User: The target is CCR4-Not complex component Not N-terminal domain-containing protein.

Target sequence: MAATRKLQGEIDRCLKKVTEGVETFEDIWQKVHNATNSNQKEKYEADLKKEIKKLQRLRDQIKSWIASGEIKDKSILMENRKLIETQMERFKVVERETKTKAYSKEGLGAAQKLDPAQKERDEIQHWLVSSIDQLNIQVSNM

Starting binder: PSIEARIAAMILRNKLISLAAQPREALRRLRRGDDLDDIREVVRVLKRSFREVMRELRELRRRQ

A model of the two together, with the target as the first chain:
């Protein structure tokens, strides 16, 4: 009885941290997605990485509880695990976009100045591609 | 989840699917060289729609 109540208390605190962490992830993600200053974007990307690592640790704890057999009704644990894994998918897209952008700049940046219209076209294209990827992730996880 | 939550999730999923077609079309127009002023206006509207849908997703999650 006491051990079961203690375990449920640990779970409740963990799930609260998941809720808070996903909200923080979403706030930071929106700053990354809409950033126009490269220094700010790099800072937000670093913050996003720190947040996803915290969420991954919570996900690992949830996986342990699911595997342990001590919890009969696993549905809320599985829902929260899926929620974290959705954010992990979103983060992987951000990482891929960052690596692709860095490569393009190294290949062109030292020898070339972008005109404002081409820069705006590149920014719009990036935002559209990123938005499509993010919408697809959300649909597939609903 | 409640019946209301399942219905809300289905409605939102359909909104996401419908929204996703719009940036795809804007991307096609951009790549074929459509006027930047026209594309910029479309993107402005899309950014608003995207923010609204993401806010609805956060709200749906909070209710669960």
């Amino acid at each position: 009885m006491a051990a079961t109540r203690k375990l449920q208390g640990e779970i409740d605190r963990c799930l609260k941290k998941v809720t808070e962490g996903v909200e923080t992830f979403e706030d930071i993600w929106q700053k990354v997605h809409n950033a126009t200053n490269s220094n700010q974007k790099e800072k937000y990307e670093a913050d996003l990485k720190k947040e996803i690592k915290k969420l991954q640790r919570l996900r690992d704890q949830i996986k342990s509880w699911i595997a342990s057999g001590e919890i009969k009704d696993k549905s809320i644990l599985m829902e929260n695990r899926k929620l974290i894994e959705t954010q992990m998918e979103r983060f992987k897209v951000v990482e891929r976009e960052t690596k692709t952008k860095a490569y393009s700049k190294e290949g062109l940046g030292a020898a070339q100045k972008l005109d404002p219209a081409q820069k705006e076209r590149d920014e719009i294209q990036h935002w559209l591609v990123s938005s499509i990827d993010q919408l697809n992730i959300q649909v597939s996880n609903m | 989840p409640s019946i209301e939550a399942r219905i809300a999730a289905m409605i939102l999923r359909n909104k996401l699917i419908s929204l996703a077609a719009q940036p795809r079309e804007a991307l096609r127009r951009l790549r074929r060289g459509d006027d930047l002023d026209d594309i910029r206006e479309v993107v402005r509207v899309l950014k608003r729609s995207f923010r609204e849908v993401m806010r609805e997703l956060r709200e749906l999650r909070r209710r669960q």

All structures and outcomes here are computed predictions, with no experimental check. What do the binder mutations L16Y, M54K and R58Y do?

Advisor: Predicted affinity is much lower. On the binder's second helix, Y58 loses the salt bridges that arginine makes with target E23 and D27, a plausible cost beside an acidic patch. On the first helix, Y16 trades target V139 for L135 and M142. Binder position 54 stays marginal.

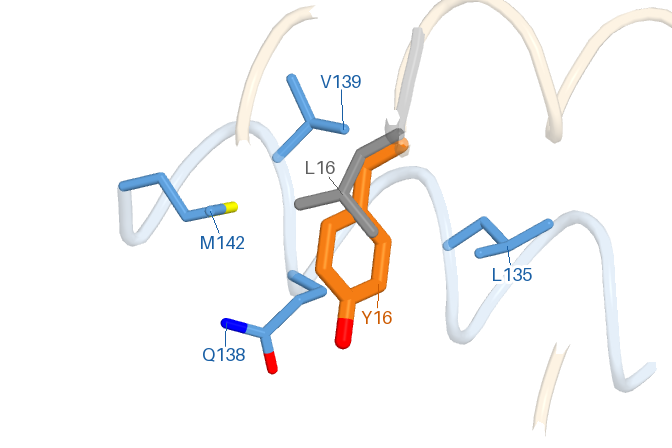
L16Y near target L135, Q138, V139 and M142, with the old binder overlaid on the new pose (old side chain gray, new orange, target blue). Throughout, dashed lines are the polar contacts of just the one model drawn; the text counts only contacts that most of the models share.

User: What about A9F, L27H and D35G?

Advisor: This variant has lower predicted affinity than the start, which remains the current lead. H27, on the first helix, still meets target Q125, L128 and V129, but a polar ring probably suits that largely hydrophobic patch less than leucine. F9 reaches target M142, and binder loop position 35 has no lasting contact.

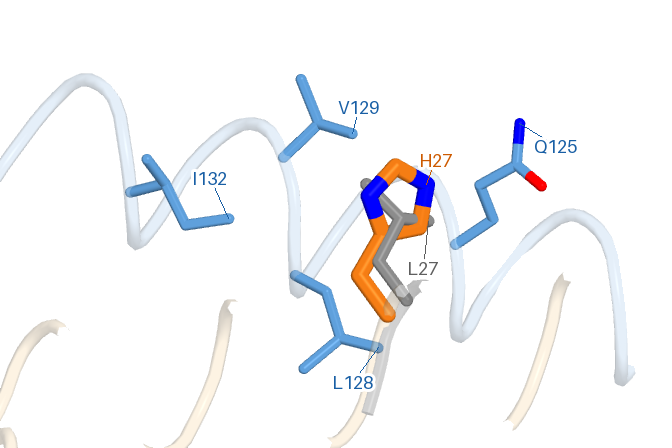
L27H beside target Q125, L128, V129 and I132.

User: And A9G, L12V and D38E?

Advisor: Predicted affinity is about the same, so these are not kept. The smaller V12 still rests against target M142, which binder position 9 only grazes. Neither acid at binder position 38 engages the target.

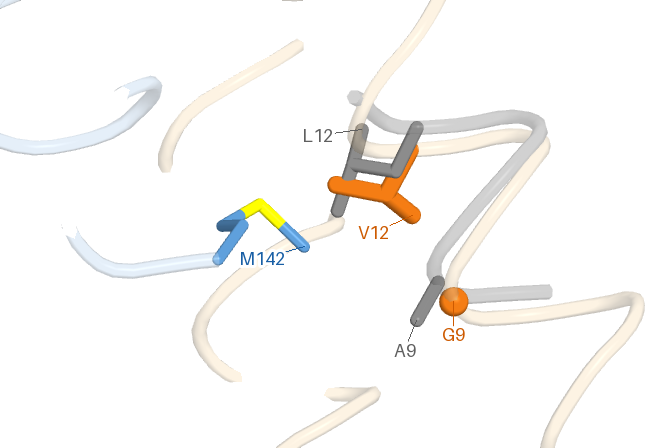
L12V and A9G near target M142.

User: How do R24I, A26L and G33E fare?

Advisor: They give far lower predicted affinity. I24 still touches target I132 but cannot make arginine's hydrogen bond to N136. L26 keeps target L128, and E33 remains peripheral. The missing hydrogen bond may matter, though binder V43, F50 and R58 also lose contacts.

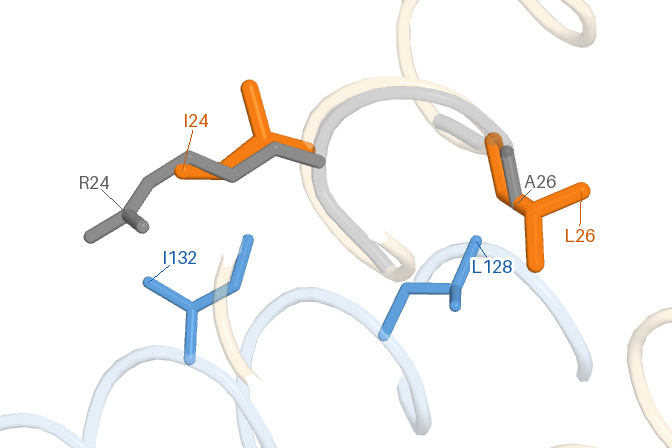
R24I and A26L near target L128 and I132, with the old binder overlaid on the new pose.

User: What happens with R24V, L27V and L57W?

Advisor: Predicted affinity falls sharply. V24 loses the hydrogen bond to target N136, and the shorter V27 holds target L128 but no longer reaches Q125 or V129. On the second helix, W57 keeps target M142 and gives up Q138. Every mutation removes something, so none can be singled out.

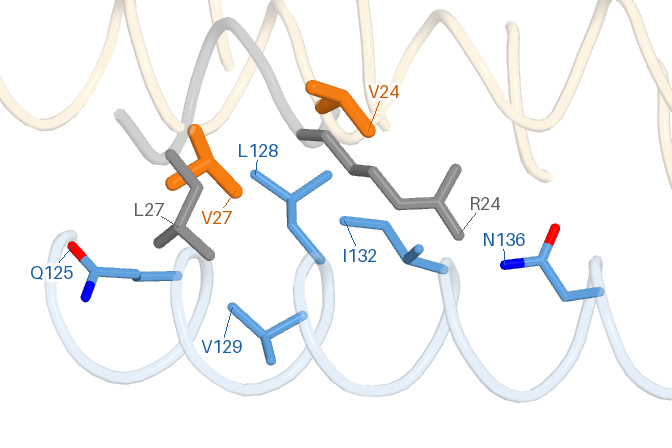
L27V and R24V with target Q125, L128, V129, I132 and N136.

User: What about S18R, P23I and F50Y?

Advisor: Predicted affinity is higher, and this variant becomes the current lead. Where proline touches only target I132, I23 also reaches W127 and L128, and removing proline may favor a regular first helix. Y50, on the second helix, keeps target W127, S131 and L135 while exchanging W29 for Q30. R18 makes no stable contact. Binder K47 and R61 gain hydrogen bonds to target N34 and Q138, although salt bridges to target E23 disappear. Broader hydrophobic packing is a plausible cause, but no mutation is isolated.

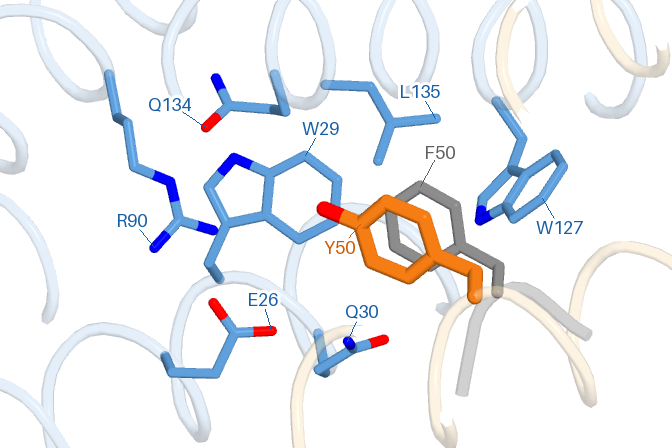
F50Y among target E26, W29, Q30, R90, W127 and L135.

User: And L27Q, I39D and R58L?

Advisor: Predicted affinity is far lower, and the binder cannot be placed reliably. In the current lead, L27 covers target Q125, L128 and V129, I39 meets target I124, and R58 touches target E23. Making the two hydrophobic residues polar or charged is probably costly, but the new contacts are unknown.

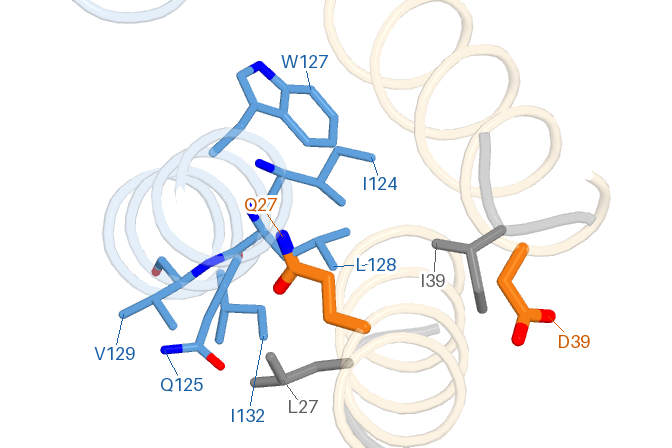
L27Q and I39D overlaid on the earlier pose, near target I124, Q125, L128 and V129.

User: What do L19I, L30Y and R62A do?

Advisor: They lower predicted affinity. Y30, late in the first helix, hydrogen-bonds to the backbone of target R121 but loses leucine's contact with I124. I19 only brushes target L135, and binder position 62 is unengaged either way. The lost packing may outweigh the new bond.

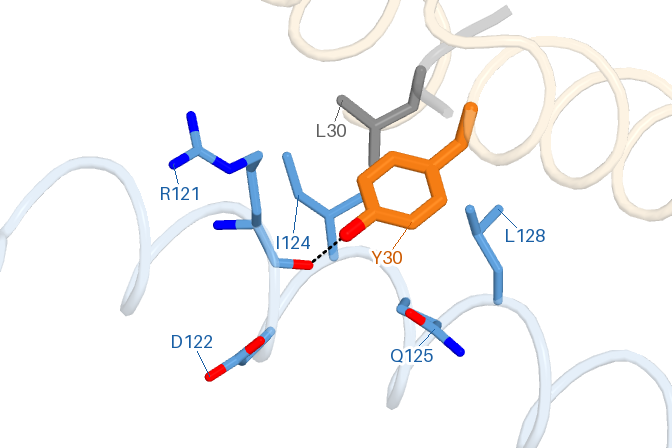
L30Y beside target R121, I124, Q125 and L128.

User: How about A20Q, L57K and R61Y?

Advisor: Predicted affinity hardly moves, and the current lead stays. Q20 keeps target L135 and adds hydrogen bonds to N136 and the I132 backbone. K57 gains a hydrogen bond to target Q138 as Y61 loses one, so gains and losses may cancel.

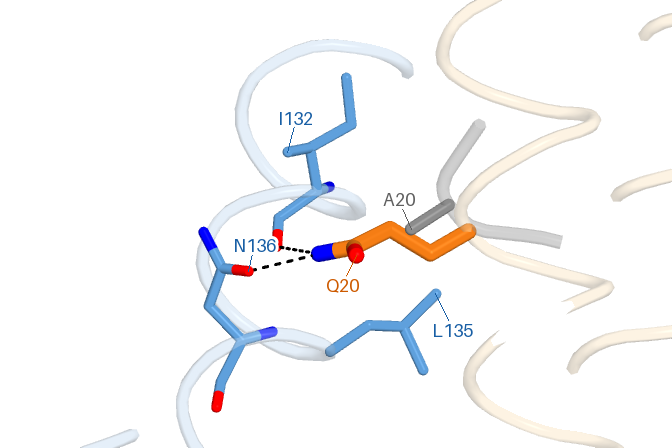
A20Q with target I132, L135 and N136.

User: What comes of R24T, L30D and L57T?

Advisor: Much lower predicted affinity, with no trustworthy arrangement of the complex. In the current lead, R24 lies against target I132, L30 against R121, I124 and Q125, and L57 against Q138 and M142. Short polar replacements probably cover these surfaces poorly, though there are no new contacts to confirm it.

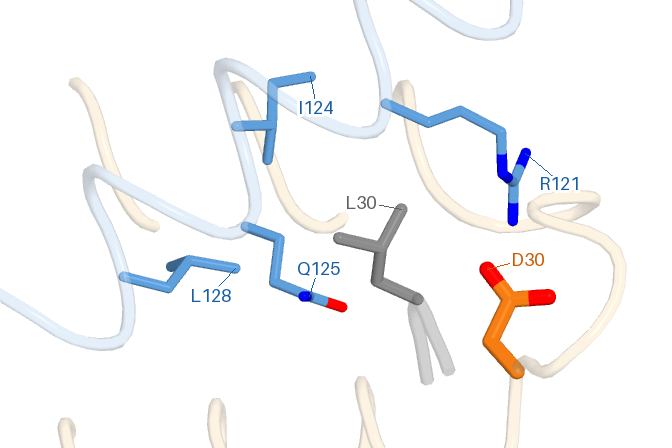
L30D overlaid on the earlier pose, near target R121, I124, Q125 and L128.

User: And R13F, R40Q and L60F?

Advisor: Predicted affinity is essentially unchanged, so none carries forward. F13 lies on target V139 and M142 as arginine does, suggesting that this site needs packing more than charge. Q40 replaces the salt bridge to target E120 with a hydrogen bond, and F60 loses only a glancing contact with target M142.

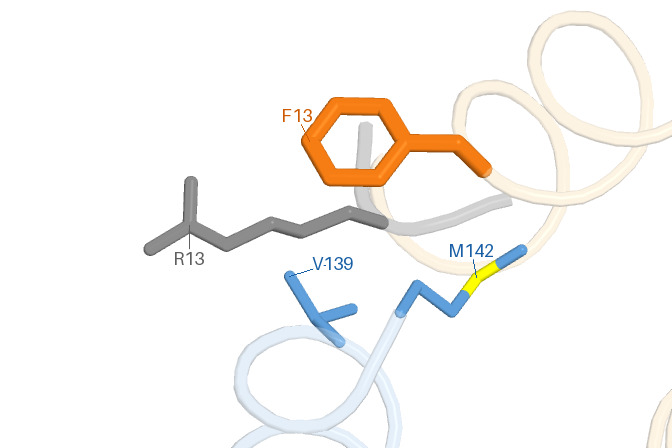
R13F beside target V139 and M142.

User: What about R13L, R24E and L57R?

Advisor: Here predicted affinity is far lower. The contacts explain little: L13 retains target V139 and M142, E24 retains I132, and R57 hydrogen-bonds to Q138 while keeping M142. Every variant replacing binder R24 has dropped steeply, which points to that arginine, although it never changes alone.

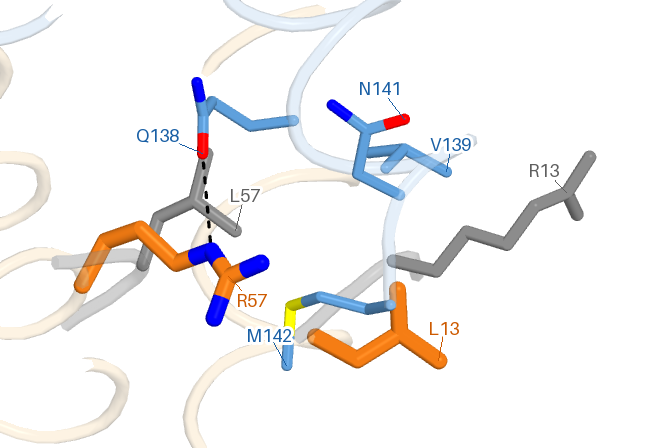
L57R and R13L near target Q138, V139, N141 and M142.

User: How do A26Y, R40Y and L60M compare?

Advisor: Their predicted affinity is lower than the current lead's. Y40 touches target E120 and I124 but forms no salt bridge, Y26 mostly loses alanine's contact with target L128, and M60 stays marginal. Binder L30 and L36 also lose packing, so the added rings may disturb this end of the interface.

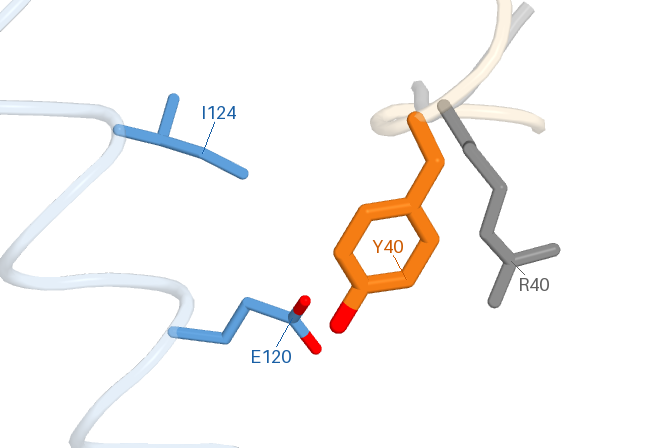
R40Y beside target E120 and I124.

User: What happens with L16M, E25R and R44S?

Advisor: Predicted affinity is higher, making this the current lead. M16 keeps leucine's contacts with target Q138 and V139 and adds L135 and M142, probably because its longer, flexible chain can follow that hydrophobic strip. Binder Y50 gains a hydrogen bond to target R90, and binder M54 meets target Q134. Binder positions 25 and 44 have no lasting contact before or after, but could contribute indirectly.

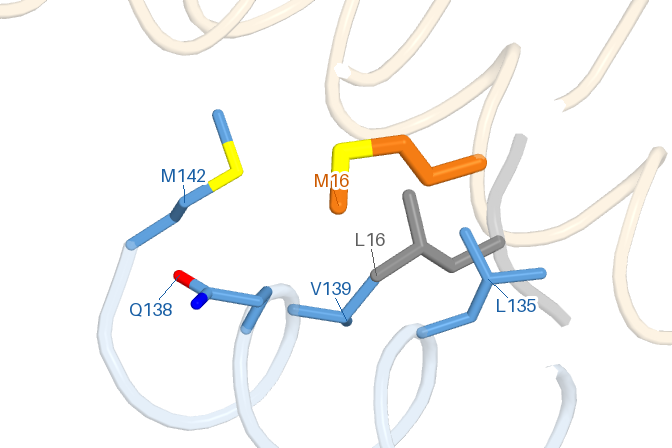
L16M with target L135, Q138, V139 and M142.

User: And A9I, I23F and L30W?

Advisor: Predicted affinity drops a long way. I9 reaches target M142, and F23 adds target S131 and L135 to isoleucine's contacts. However, W30 loses target I124 and the backbone hydrogen bond to R121, while binder Y50 leaves target E26 and W29. Larger side chains may gain contacts locally while spoiling the fit elsewhere.

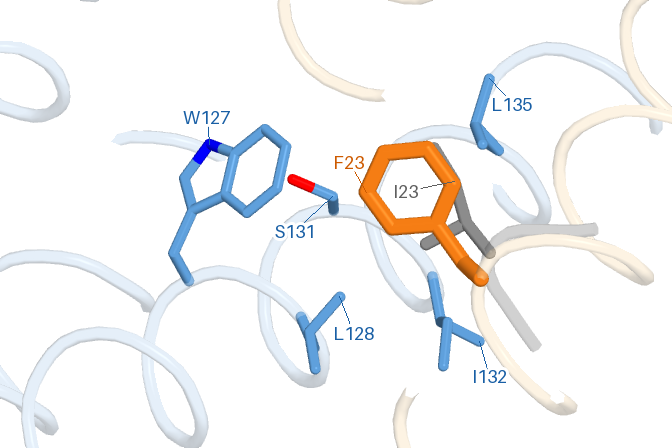
I23F among target W127, L128, S131, I132 and L135.

User: What do I17L, L36I and R40K do?

Advisor: They leave predicted affinity about level and are not kept. L17 still meets target V139, and K40 preserves the salt bridge to target E120. Early in the second helix, I36 keeps target R121 and trades A117 and E120 for I124. Similar chemistry seems tolerated at these sites.

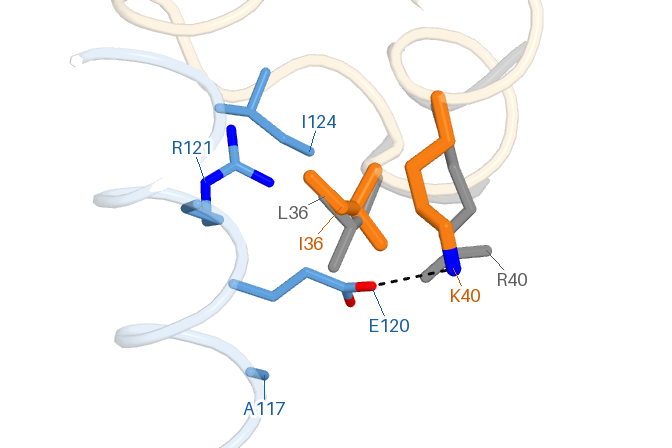
L36I and R40K near target A117, E120, R121 and I124.

User: How about L12F, R31L and R61K?

Advisor: Predicted affinity is lower, for no clear local reason. F12 keeps target M142, K61 keeps the hydrogen bond to target Q138, and binder position 31 stays peripheral. Elsewhere, binder L27 loses target Q125 and binder Y50 loses target E26, which may reflect a shifted fit.

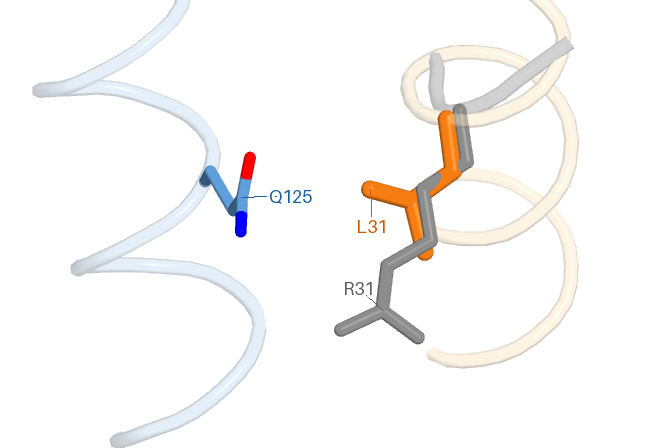
R31L near target Q125, with the old binder overlaid on the new pose.

User: What about M16I, D35E and Y50T?

Advisor: This variant's predicted affinity is much lower. Binder Y50 hydrogen-bonds to target E26 and R90 and nestles against W29, Q30, W127, S131 and L135, whereas threonine merely grazes W127. That is the likeliest cause, though I16 also loses target Q138. E35, like aspartate, only skims target R121.

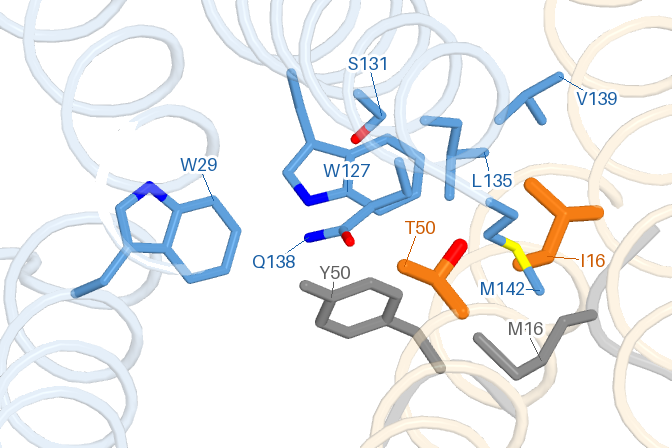
Y50T and M16I with target W29, W127, S131, L135, Q138, V139 and M142.

User: And L30I, I39V and R58Y?

Advisor: Predicted affinity comes out lower. I30 loses target Q125 and the backbone hydrogen bond to R121, and the shorter V39 scarcely reaches target I124. Y58 exchanges a salt bridge with target D27 for hydrogen bonds to target Q8 and D12 and contact with I76, which apparently do not compensate.

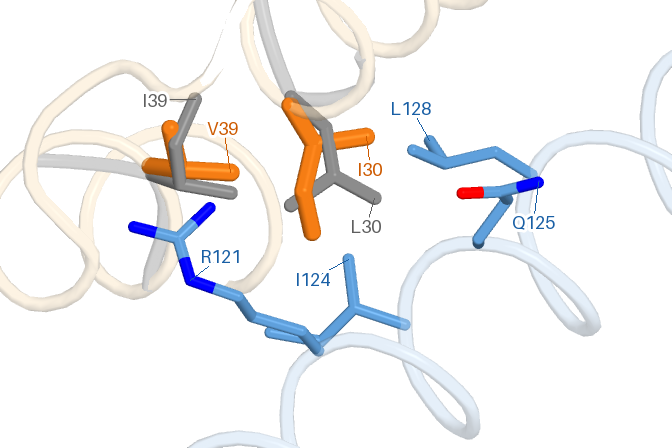
L30I and I39V near target R121, I124, Q125 and L128, with the old binder overlaid on the new pose.

User: Which design is best overall?

Advisor: The one carrying S18R, P23I and F50Y together with L16M, E25R and R44S. Its predicted affinity is far higher than the start's, and its interface is modelled with confidence.

Final binder: PSIEARIAAMILRNKMIRLAAQIRRALRRLRRGDDLDDIREVVSVLKRSYREVMRELRELRRRQ

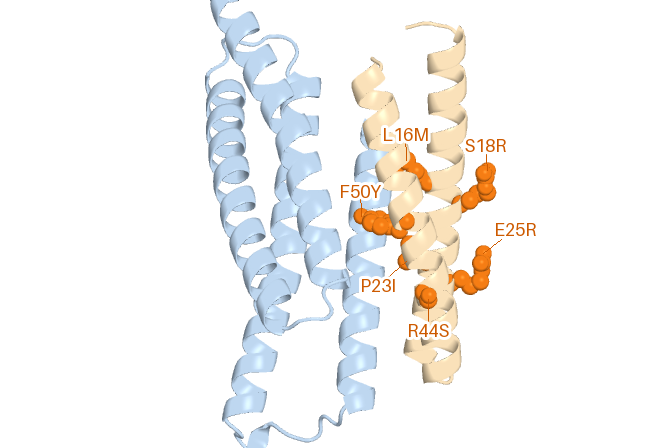
The final complex, with the target pale blue, the binder pale orange and side chains that differ from the start as orange spheres.

User: What does this target want from a binder?

Advisor: The predictions favor well-fitted hydrophobic side chains along the target strip of I124, W127, L128, I132, L135, V139 and M142. On the binder, that means flexible methionine at 16, isoleucine at 23 and 39, and leucine at 27 and 30. Tyrosine at 50 combines aromatic packing with hydrogen bonds to target E26 and R90. Around this core, they favor binder R24 by target I132 and N136, and binder R58 opposite target D27. Binder position 40 appears to accept arginine, lysine or glutamine as a partner for target E120, and positions 13 and 17 allow some variation in packing.

The predictions disfavor polar or shorter residues at binder positions 27 and 39, replacing R24 or L30, large residues at 26, and removing the ring at 50. Since the mutations come in groups, each of these preferences is an inference.